# Side-chain chemistry at a minibinder interface with a Chloroflexota amidohydrolase

A leucine on a β-strand is the landmark of this site, offering its backbone for strand pairing beside a hydrophobic helical surface edged with arginines. The target is an amidohydrolase from a Chloroflexota bacterium, possibly just one domain of it, and the binder is a 78-residue miniprotein. Every structure and binding effect described here comes from computation, and none has been measured at the bench.

Target sequence: MASELRRASTEVDAVTADHLLTHRRELHALPELSFKEFETSRYLVERLDALSPDRLEAGVAGTGIVADVKGARPGRAVLVRADIDGLPIQEAGELAFRSTHRGVMHACGHDVHMAIALEVARALAERRAELSGMVRFVFQPAEERAGGA

Starting binder: MKIFEKGKIYALSEANILLAINEAPASGTDFEGEEQVLMLVVPNPDDYDDPKKWHFRIVTKKEYEEELKKFKEEYENR

Computed backbone of the complex, before any changes:
């Protein structure tokens, strides 16, 4: 009997929630079309660089980013992908964090994806001693390819 | 035996994130020979500003690509 079943937390902790909202709102304000995500890429690189990742490459396939966080113990690699592009949609309304880029909006939640990826990176980077294996973060301009991609 | 379960959806906490990554190799018997992807579970648009409703799970790269294909097909059919 697996009597020691891990009881995962059912709640996002307060610090994590604050980081997530901050990143999402900042990224929501600067949506950019595919392969023109220059401010988005800068935002991500600055936050990732602050974590002292084991690898940080910007300008991958244009505006993409690859970052690695390695743990102190061996293990497998896990991939985290987040698309970084916005859509050609004019945001309506007066939200304080509404898009500052005319005709462009994160209407498909890519800002949420990037926020989660950034927070995962921070959480793991701060706990490398307890991490087994490594995580590769790929922030990718939207690019559709069938097959071996 | 660890309690991390394939396919289970977890809230975004530091503890859950660490557990999921460390346990992925132990649950890898279901993922043999395939890369593992931390799949971001985004709620309905009404919940985009509510991190308590954001979750993740660990899937294989194959499963991840299948989910992306379904999403793209639904998006293109709107």
């Amino acid at each position: 009997m697996a009597s020691e079943l891990r009881r995962a937390s059912t709640e996002v902790d307060a610090v994590t929630a604050d980081h997530l909202l901050t990143h999402r709102r900042e990224l929501h304000a600067l949506p950019e079309l595919s392969f023109k995500e220059f401010e988005t890429s800068r935002y991500l690189v600055e936050r990732l660089d602050a974590l002292s990742p084991d690898r940080l490459e910007a300008g991958v396939a244009g505006t993409g980013i690859v970052a690695d966080v390695k743990g102190a113990r061996p293990g497998r690699a896990v991939l985290v992908r987040a698309d970084i592009d916005g859509l050609p949609i004019q945001e309506a309304g007066e939200l304080a964090f509404r898009s500052t880029h005319r005709g462009v909006m994160h209407a498909c939640g890519h800002d949420v994806h990037m926020a989660i990826a950034l927070e995962v990176a921070r959480a793991l980077a701060e706990r490398r001693a307890e991490l087994s294996g490594m995580v590769r973060f790929v922030f990718q301009p939207a690019e559709e390819r069938a097959g071996g991609a | 035996m660890k309690i991390f379960e394939k396919g289970k959806i977890y809230a975004l906490s530091e503890a859950n994130i660490l557990l999921a990554i460390n346990e992925a190799p132990a649950s890898g018997t279901d993922f043999e020979g395939e890369e593992q992807v931390l799949m971001l579970v985004v709620p309905n648009p009404d919940d985009y500003d509510d991190p308590k409703k954001w979750h993740f799970r660990i899937v294989t790269k194959k499963e991840y690509e299948e989910e992306l294909k379904k999403f793209k097909e639904e998006y293109e059919n709107r």

That leucine is target L79, and the binder's Q36 and L38 hydrogen-bond to it backbone to backbone. The binder's first helix sets I17, L18 and I21 against a patch that includes target V120, L124 and L131, while a binder loop carrying Y48, D49 and W54 reaches target R24, R25 and V112. All mutations are in the binder. Each variant is built on and compared with the current lead, initially the starting design.

## S13E, L18N, I21Q and D49F

Together, S13E, L18N, I21Q and D49F give a large predicted loss. No reliable pose emerges, so only the old contacts offer clues. Binder L18 and I21 both lie against target L131, with I21 also reaching V78, L124 and V135, a greasy surface poorly suited to amides. Binder D49 forms salt bridges with target R24 and R25, which phenylalanine cannot do. Either disruption could be responsible, and S13E, at a marginal contact, cannot be judged separately.

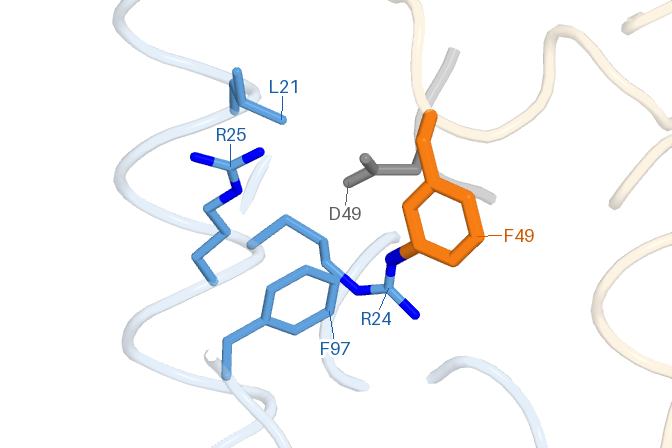
D49F is shown near target R24, R25 and F97, with the old side chain gray, the new one orange and target residues blue. Dashes in these pictures mark polar contacts in a single prediction; a bond that most other predictions lack is treated as absent in the text.

## V37G and K52V

Computed binding goes down with V37G and K52V. Binder V37 rests on target L79, whereas glycine only grazes V78 and L79. Binder position 52 brushes target V12 with either side chain, and Y48 picks up target R24. Glycine is the likelier cause, since it removes packing and tends to destabilize strands.

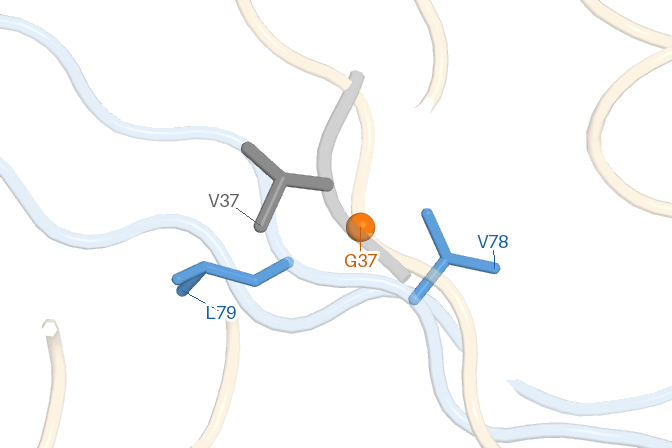
V37G is shown beside target V78 and L79.

## E14F and K72F

The pair E14F and K72F is expected to hurt badly, and the model cannot place the binder with confidence. Binder E14 forms a salt bridge with target R122 and touches A123, though it also lies near the acidic E119 and E126. Phenylalanine relieves that repulsion but sacrifices the bridge and puts a ring among charges. This seems more consequential than replacing binder K72, which hardly reaches target E144.

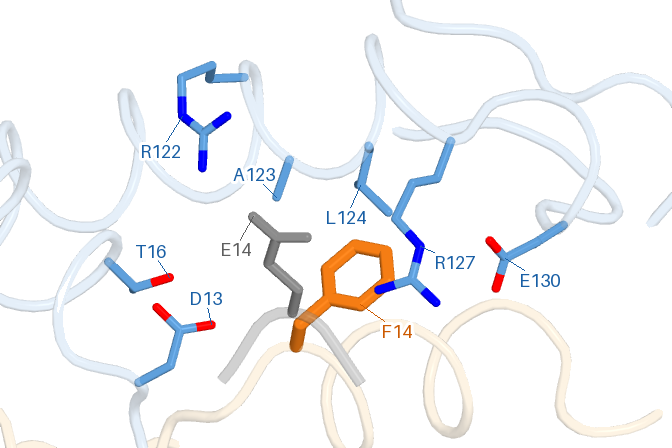
E14F is shown among target D13, R122, A123 and R127.

## A11Q and I17V

A variant with A11Q and I17V is inferior by the score. Binder position 11 shifts its contact from target E11 to V12, and its neighbor Y10 loses target A8. Binder V17 still meets target V120 and L124, with one carbon fewer than isoleucine. Looser packing or the disturbed loop could each explain the drop.

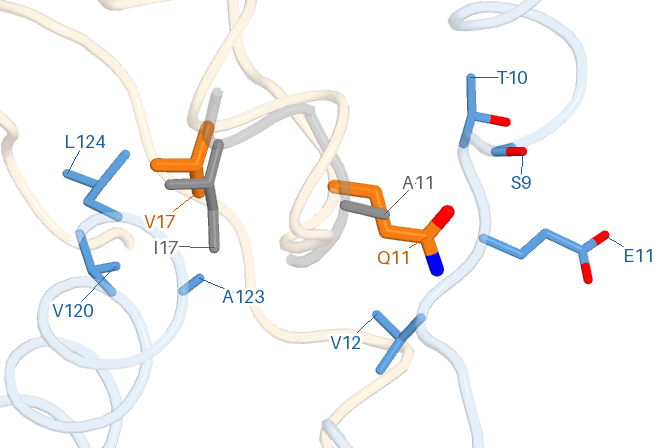
A11Q and I17V are shown with target E11, V12, V120 and L124.

## L12Q, I21L, N22D and E76V

Combining L12Q, I21L, N22D and E76V sends computed binding sharply down, leaving no dependable pose. Glutamine makes binder position 12 polar where it faces target L20 and I116, and leucine reshapes the closely surrounded position 21. Binder N22 hydrogen-bonds to the backbone of target E130 and S132, and aspartate lacks its donor group. Removing the repulsion between binder E76 and target E144 is not enough to compensate.

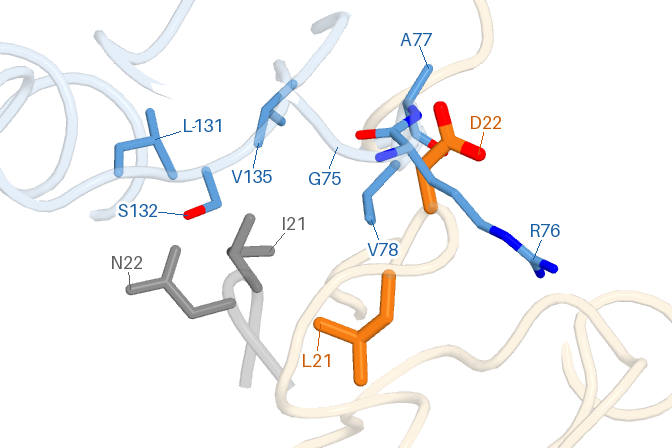
I21L and N22D are overlaid on the earlier pose near target V78, L131, S132 and V135.

## A15D, Q36T, Y48F and F71R

A steep predicted loss follows A15D, Q36T, Y48F and F71R, with the binder's position left uncertain. In the current lead, Q36 pairs with target L79 through its backbone, and Y48 lies on target G109 and V112, roles that threonine and phenylalanine could in principle keep. Binder A15 and F71 only skim target R127 and C108, respectively. These contacts do not explain so large a fall.

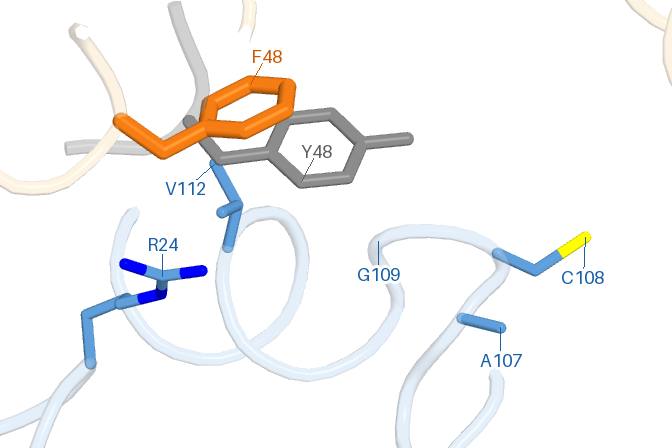
Y48F is shown near target C108, G109 and V112.

## Q36T and W54Y

Q36T with W54Y yields a predicted gain and becomes the current lead. Binder T36 keeps the backbone pairing with target L79 and adds packing against V78, and its β-branched shape generally suits strands. Binder Y54 gives up tryptophan's contact with target R24 but retains L20, V112 and I116, so a smaller ring appears sufficient. The two mutations cannot be credited separately.

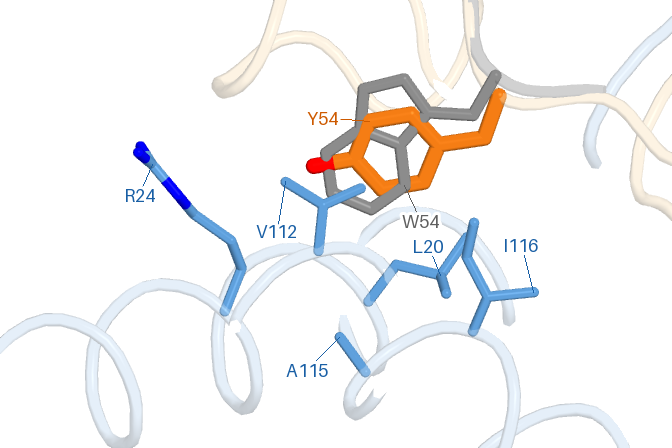
W54Y is shown with target L20, R24, V112 and I116.

## N22H and L40M

By the score, N22H plus L40M is far inferior, and no trustworthy complex is modelled. Histidine may be unable to reproduce the hydrogen bonds from binder N22 to the backbone of target E130 and S132. Methionine is longer and more flexible than binder L40, which sits against target H113 and I116. Either could spoil the fit.

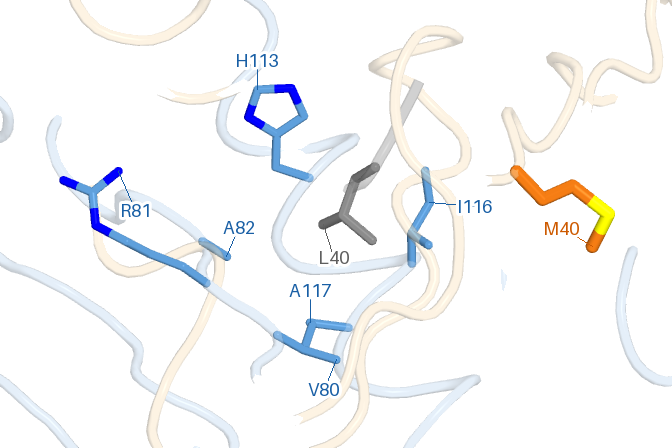
L40M is overlaid on the earlier pose near target V80, H113 and I116.

## E5D, A26K, D30V and Y64I

The set E5D, A26K, D30V and Y64I is expected to hurt. Binder Y64 both touches and hydrogen-bonds to target R81, and isoleucine does neither. Binder K26 loses alanine's slight contact with target R76, perhaps through charge repulsion, while binder positions 5 and 30 have no stable contact before or after. Losing the tyrosine is the most visible explanation.

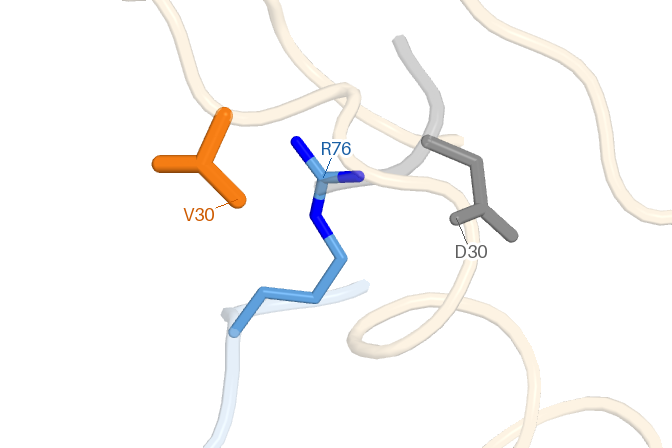
D30V is shown near target R76, with the old binder overlaid on the new pose.

## M1K and Y48S

M1K and Y48S bring a predicted loss. The ring of binder Y48 covers target G109 and V112, but serine only just reaches R24 and V112. Binder position 1 loses a faint contact with target L5, and F71 gains one with target C108. Glycine leaves a surface open for a flat ring, so the missing aromatic probably matters most.

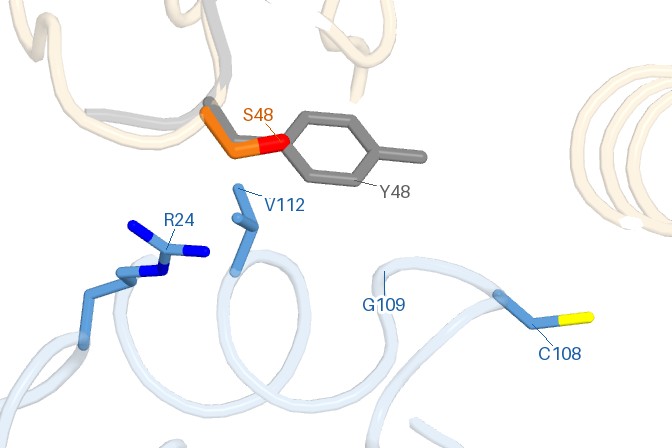
Y48S is shown with target R24, G109 and V112.

## L18Y, L40N, Y48W and Y54L

With L18Y, L40N, Y48W and Y54L, computed binding goes far down and the pose is unresolved. Larger rings replace binder L18, against target R127, E130 and L131, and binder Y48, against target G109 and V112. Binder position 54 loses its ring beside target L20, and position 40 turns polar beside target I116. With so much packing altered, no single cause stands out.

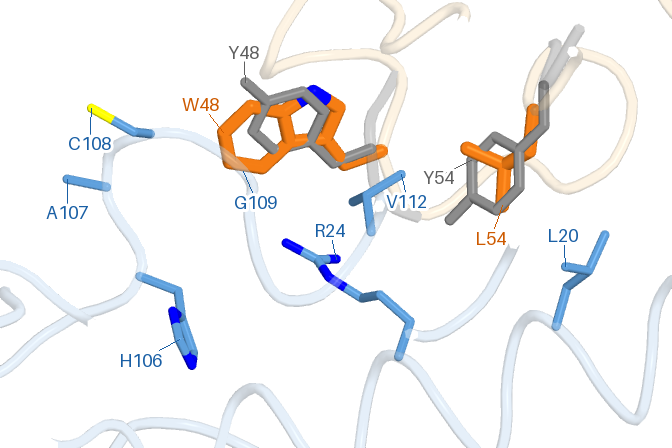
Y48W and Y54L are shown near target L20, R24, G109 and V112.

## L12I, Y48F, F71R and R78Q

The variant carrying L12I, Y48F, F71R and R78Q is superior by the score and takes over as the current lead. Binder I12 preserves the contacts with target L20 and I116. Binder F48 keeps target G109 and V112 and adds C108, suggesting that the ring matters more than the hydroxyl. Binder positions 71 and 78 make no lasting contact in either form.

Elsewhere, binder E14 gains a salt bridge with target R127, while binder Y10 and N16 let go of target A8 and S9. Q36T, Y48F and F71R are now all accommodated, which casts suspicion on A15D, their companion in the earlier loss.

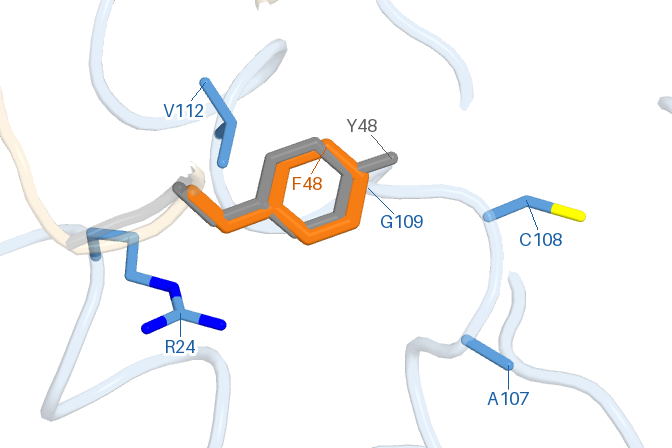
Y48F is shown beside target A107, C108, G109 and V112.

## I3L and A15D

I3L and A15D are expected to hurt severely, and the binder finds no convincing placement. Binder I3 has no consistent target contact, and A15 merely brushes target R127. Both variants containing A15D show large losses. Aspartate might destabilize the binder's helix or compete with E14 for the arginine, but the contacts do not settle this.

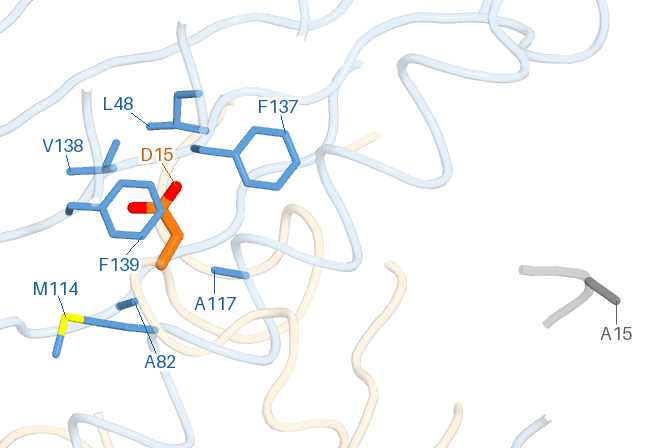
A15D is overlaid on the earlier pose, with target A82, M114, A117 and F137 among the residues drawn.

## A11P, P25T, K52Q and K72R

Computed binding goes up with A11P, P25T, K52Q and K72R, and all four enter the current lead. Binder P25 scarcely meets target R76, whereas T25 rests against R76 and S132 and hydrogen-bonds to the backbone of both. Threonine supplies a backbone NH and a hydroxyl that proline lacks. Binder Q52 turns a glancing contact with target V12 into packing and a hydrogen bond to its backbone.

Binder P11 settles on target T10, and R72 grazes target A146. Binder I3 and Y10 gain contacts along target R6 to A8, while E14 moves off target A123 and E126, and T36 off target V78. The new hydrogen bonds are a plausible source of the gain, though no mutation is isolated.

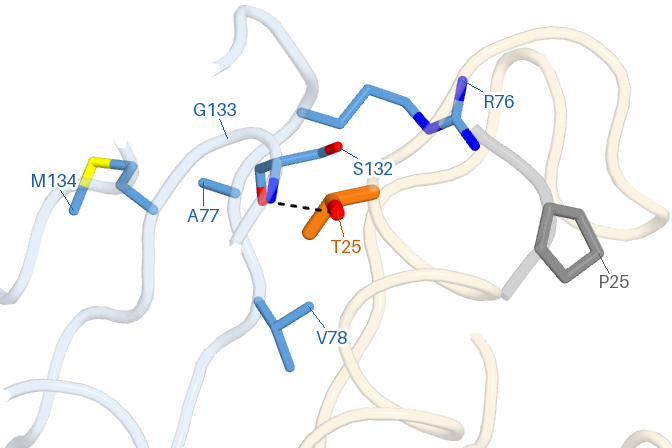
P25T is shown near target R76 and S132, with the old binder overlaid on the new pose.

## L19Q, I21V, T25S and V42I

L19Q, I21V, T25S and V42I leave computed binding about level, so the current lead stays. Binder V21 keeps target L131 and V135 but loses V78 and L124. Binder S25 retains threonine's hydrogen bonds, although A24, A26 and T29 lose theirs to target R76. Binder I42 adds target G109, Q19 trades target R6 for L5, and F4 and P11 gain contacts near the target's N-terminus. Gains and losses may cancel.

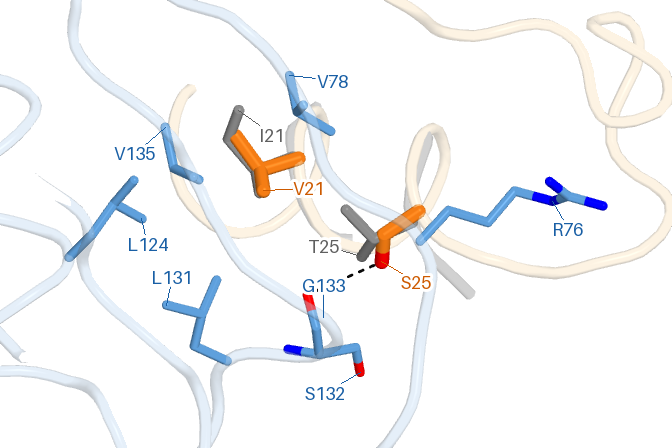
T25S and I21V are shown with target R76, V78, L131, S132 and V135.

## A26G and L40N

Neither a predicted gain nor a loss comes from A26G and L40N, which are not carried forward. Binder position 26 binds target R76 through its backbone, and glycine preserves that bond. Binder N40 still contacts target H113 and I116 and adds a hydrogen bond to the histidine, while L38 gains target V120. That bond may offset the cost of burying an amide, and L40N alone seems unlikely to explain the earlier large loss that included it.

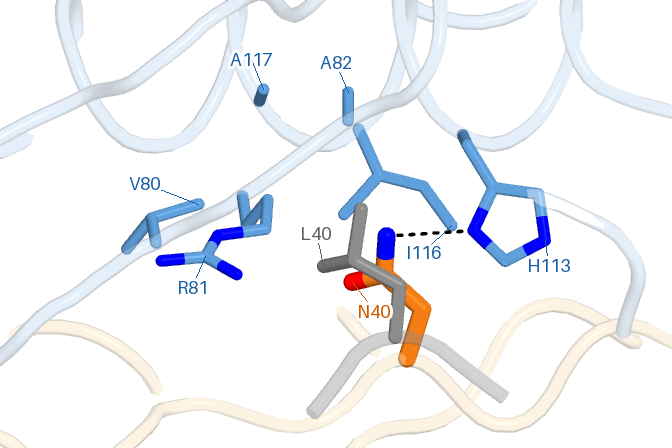
L40N is shown near target V80, H113 and I116.

## I3L and K6R

The score is essentially unchanged by I3L and K6R, and the current lead stands. Binder L3 keeps target R6 and R7, ceding A8 to binder F4, and binder position 6 remains off the interface. Elsewhere, the binder's strand gains packing on target V78 and V80, while binder L19, I21 and A26 each shed a contact. The tolerance of I3L here points further toward A15D as the cause of their joint loss.

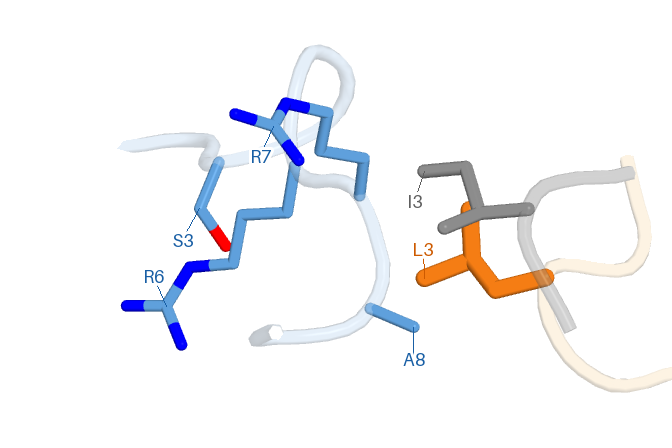
I3L is shown beside target R6, R7 and A8.

## The resulting design

The best design overall carries A11P, L12I, P25T, Q36T, Y48F, K52Q, W54Y, F71R, K72R and R78Q. It is far superior to the start by the score, and its interface is predicted with confidence.

Final binder: MKIFEKGKIYPISEANILLAINEATASGTDFEGEETVLMLVVPNPDDFDDPQKYHFRIVTKKEYEEELKKRREEYENQ

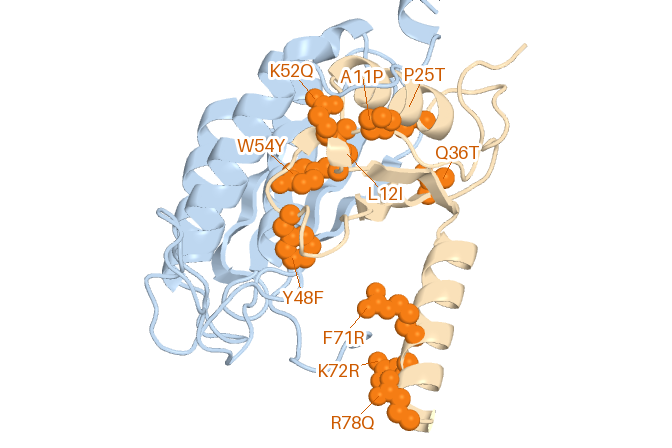
The final complex is shown with the target pale blue, the binder pale orange and side chains that differ from the start as orange spheres.

## What this target wants

The predictions favor a binder strand paired with target L79 through positions 36 and 38, with a packing side chain such as valine between them. They favor aliphatic residues at binder 12, facing target L20 and I116, and at 17, 18 and 21, along the patch from target V120 to V135. Moderate rings suit the surface around target V112, with phenylalanine at binder 48 and tyrosine at 54. Binder 40 accepts leucine or asparagine beside target H113.

Around this core, the favored designs keep acids at binder 14, for target R122 and R127, and at 49, for target R24 and R25. They retain Y64 and reach the target's backbone with N22, Q52 and a small hydroxyl residue at 25.

The predictions argue most consistently against aspartate at binder 15 and against replacing N22. Glycine at 37, serine at 48, amides at 12, 18 or 21, and phenylalanine in place of either acid also look unfavorable. Each of these appears only alongside other mutations, so the individual preferences remain inferences.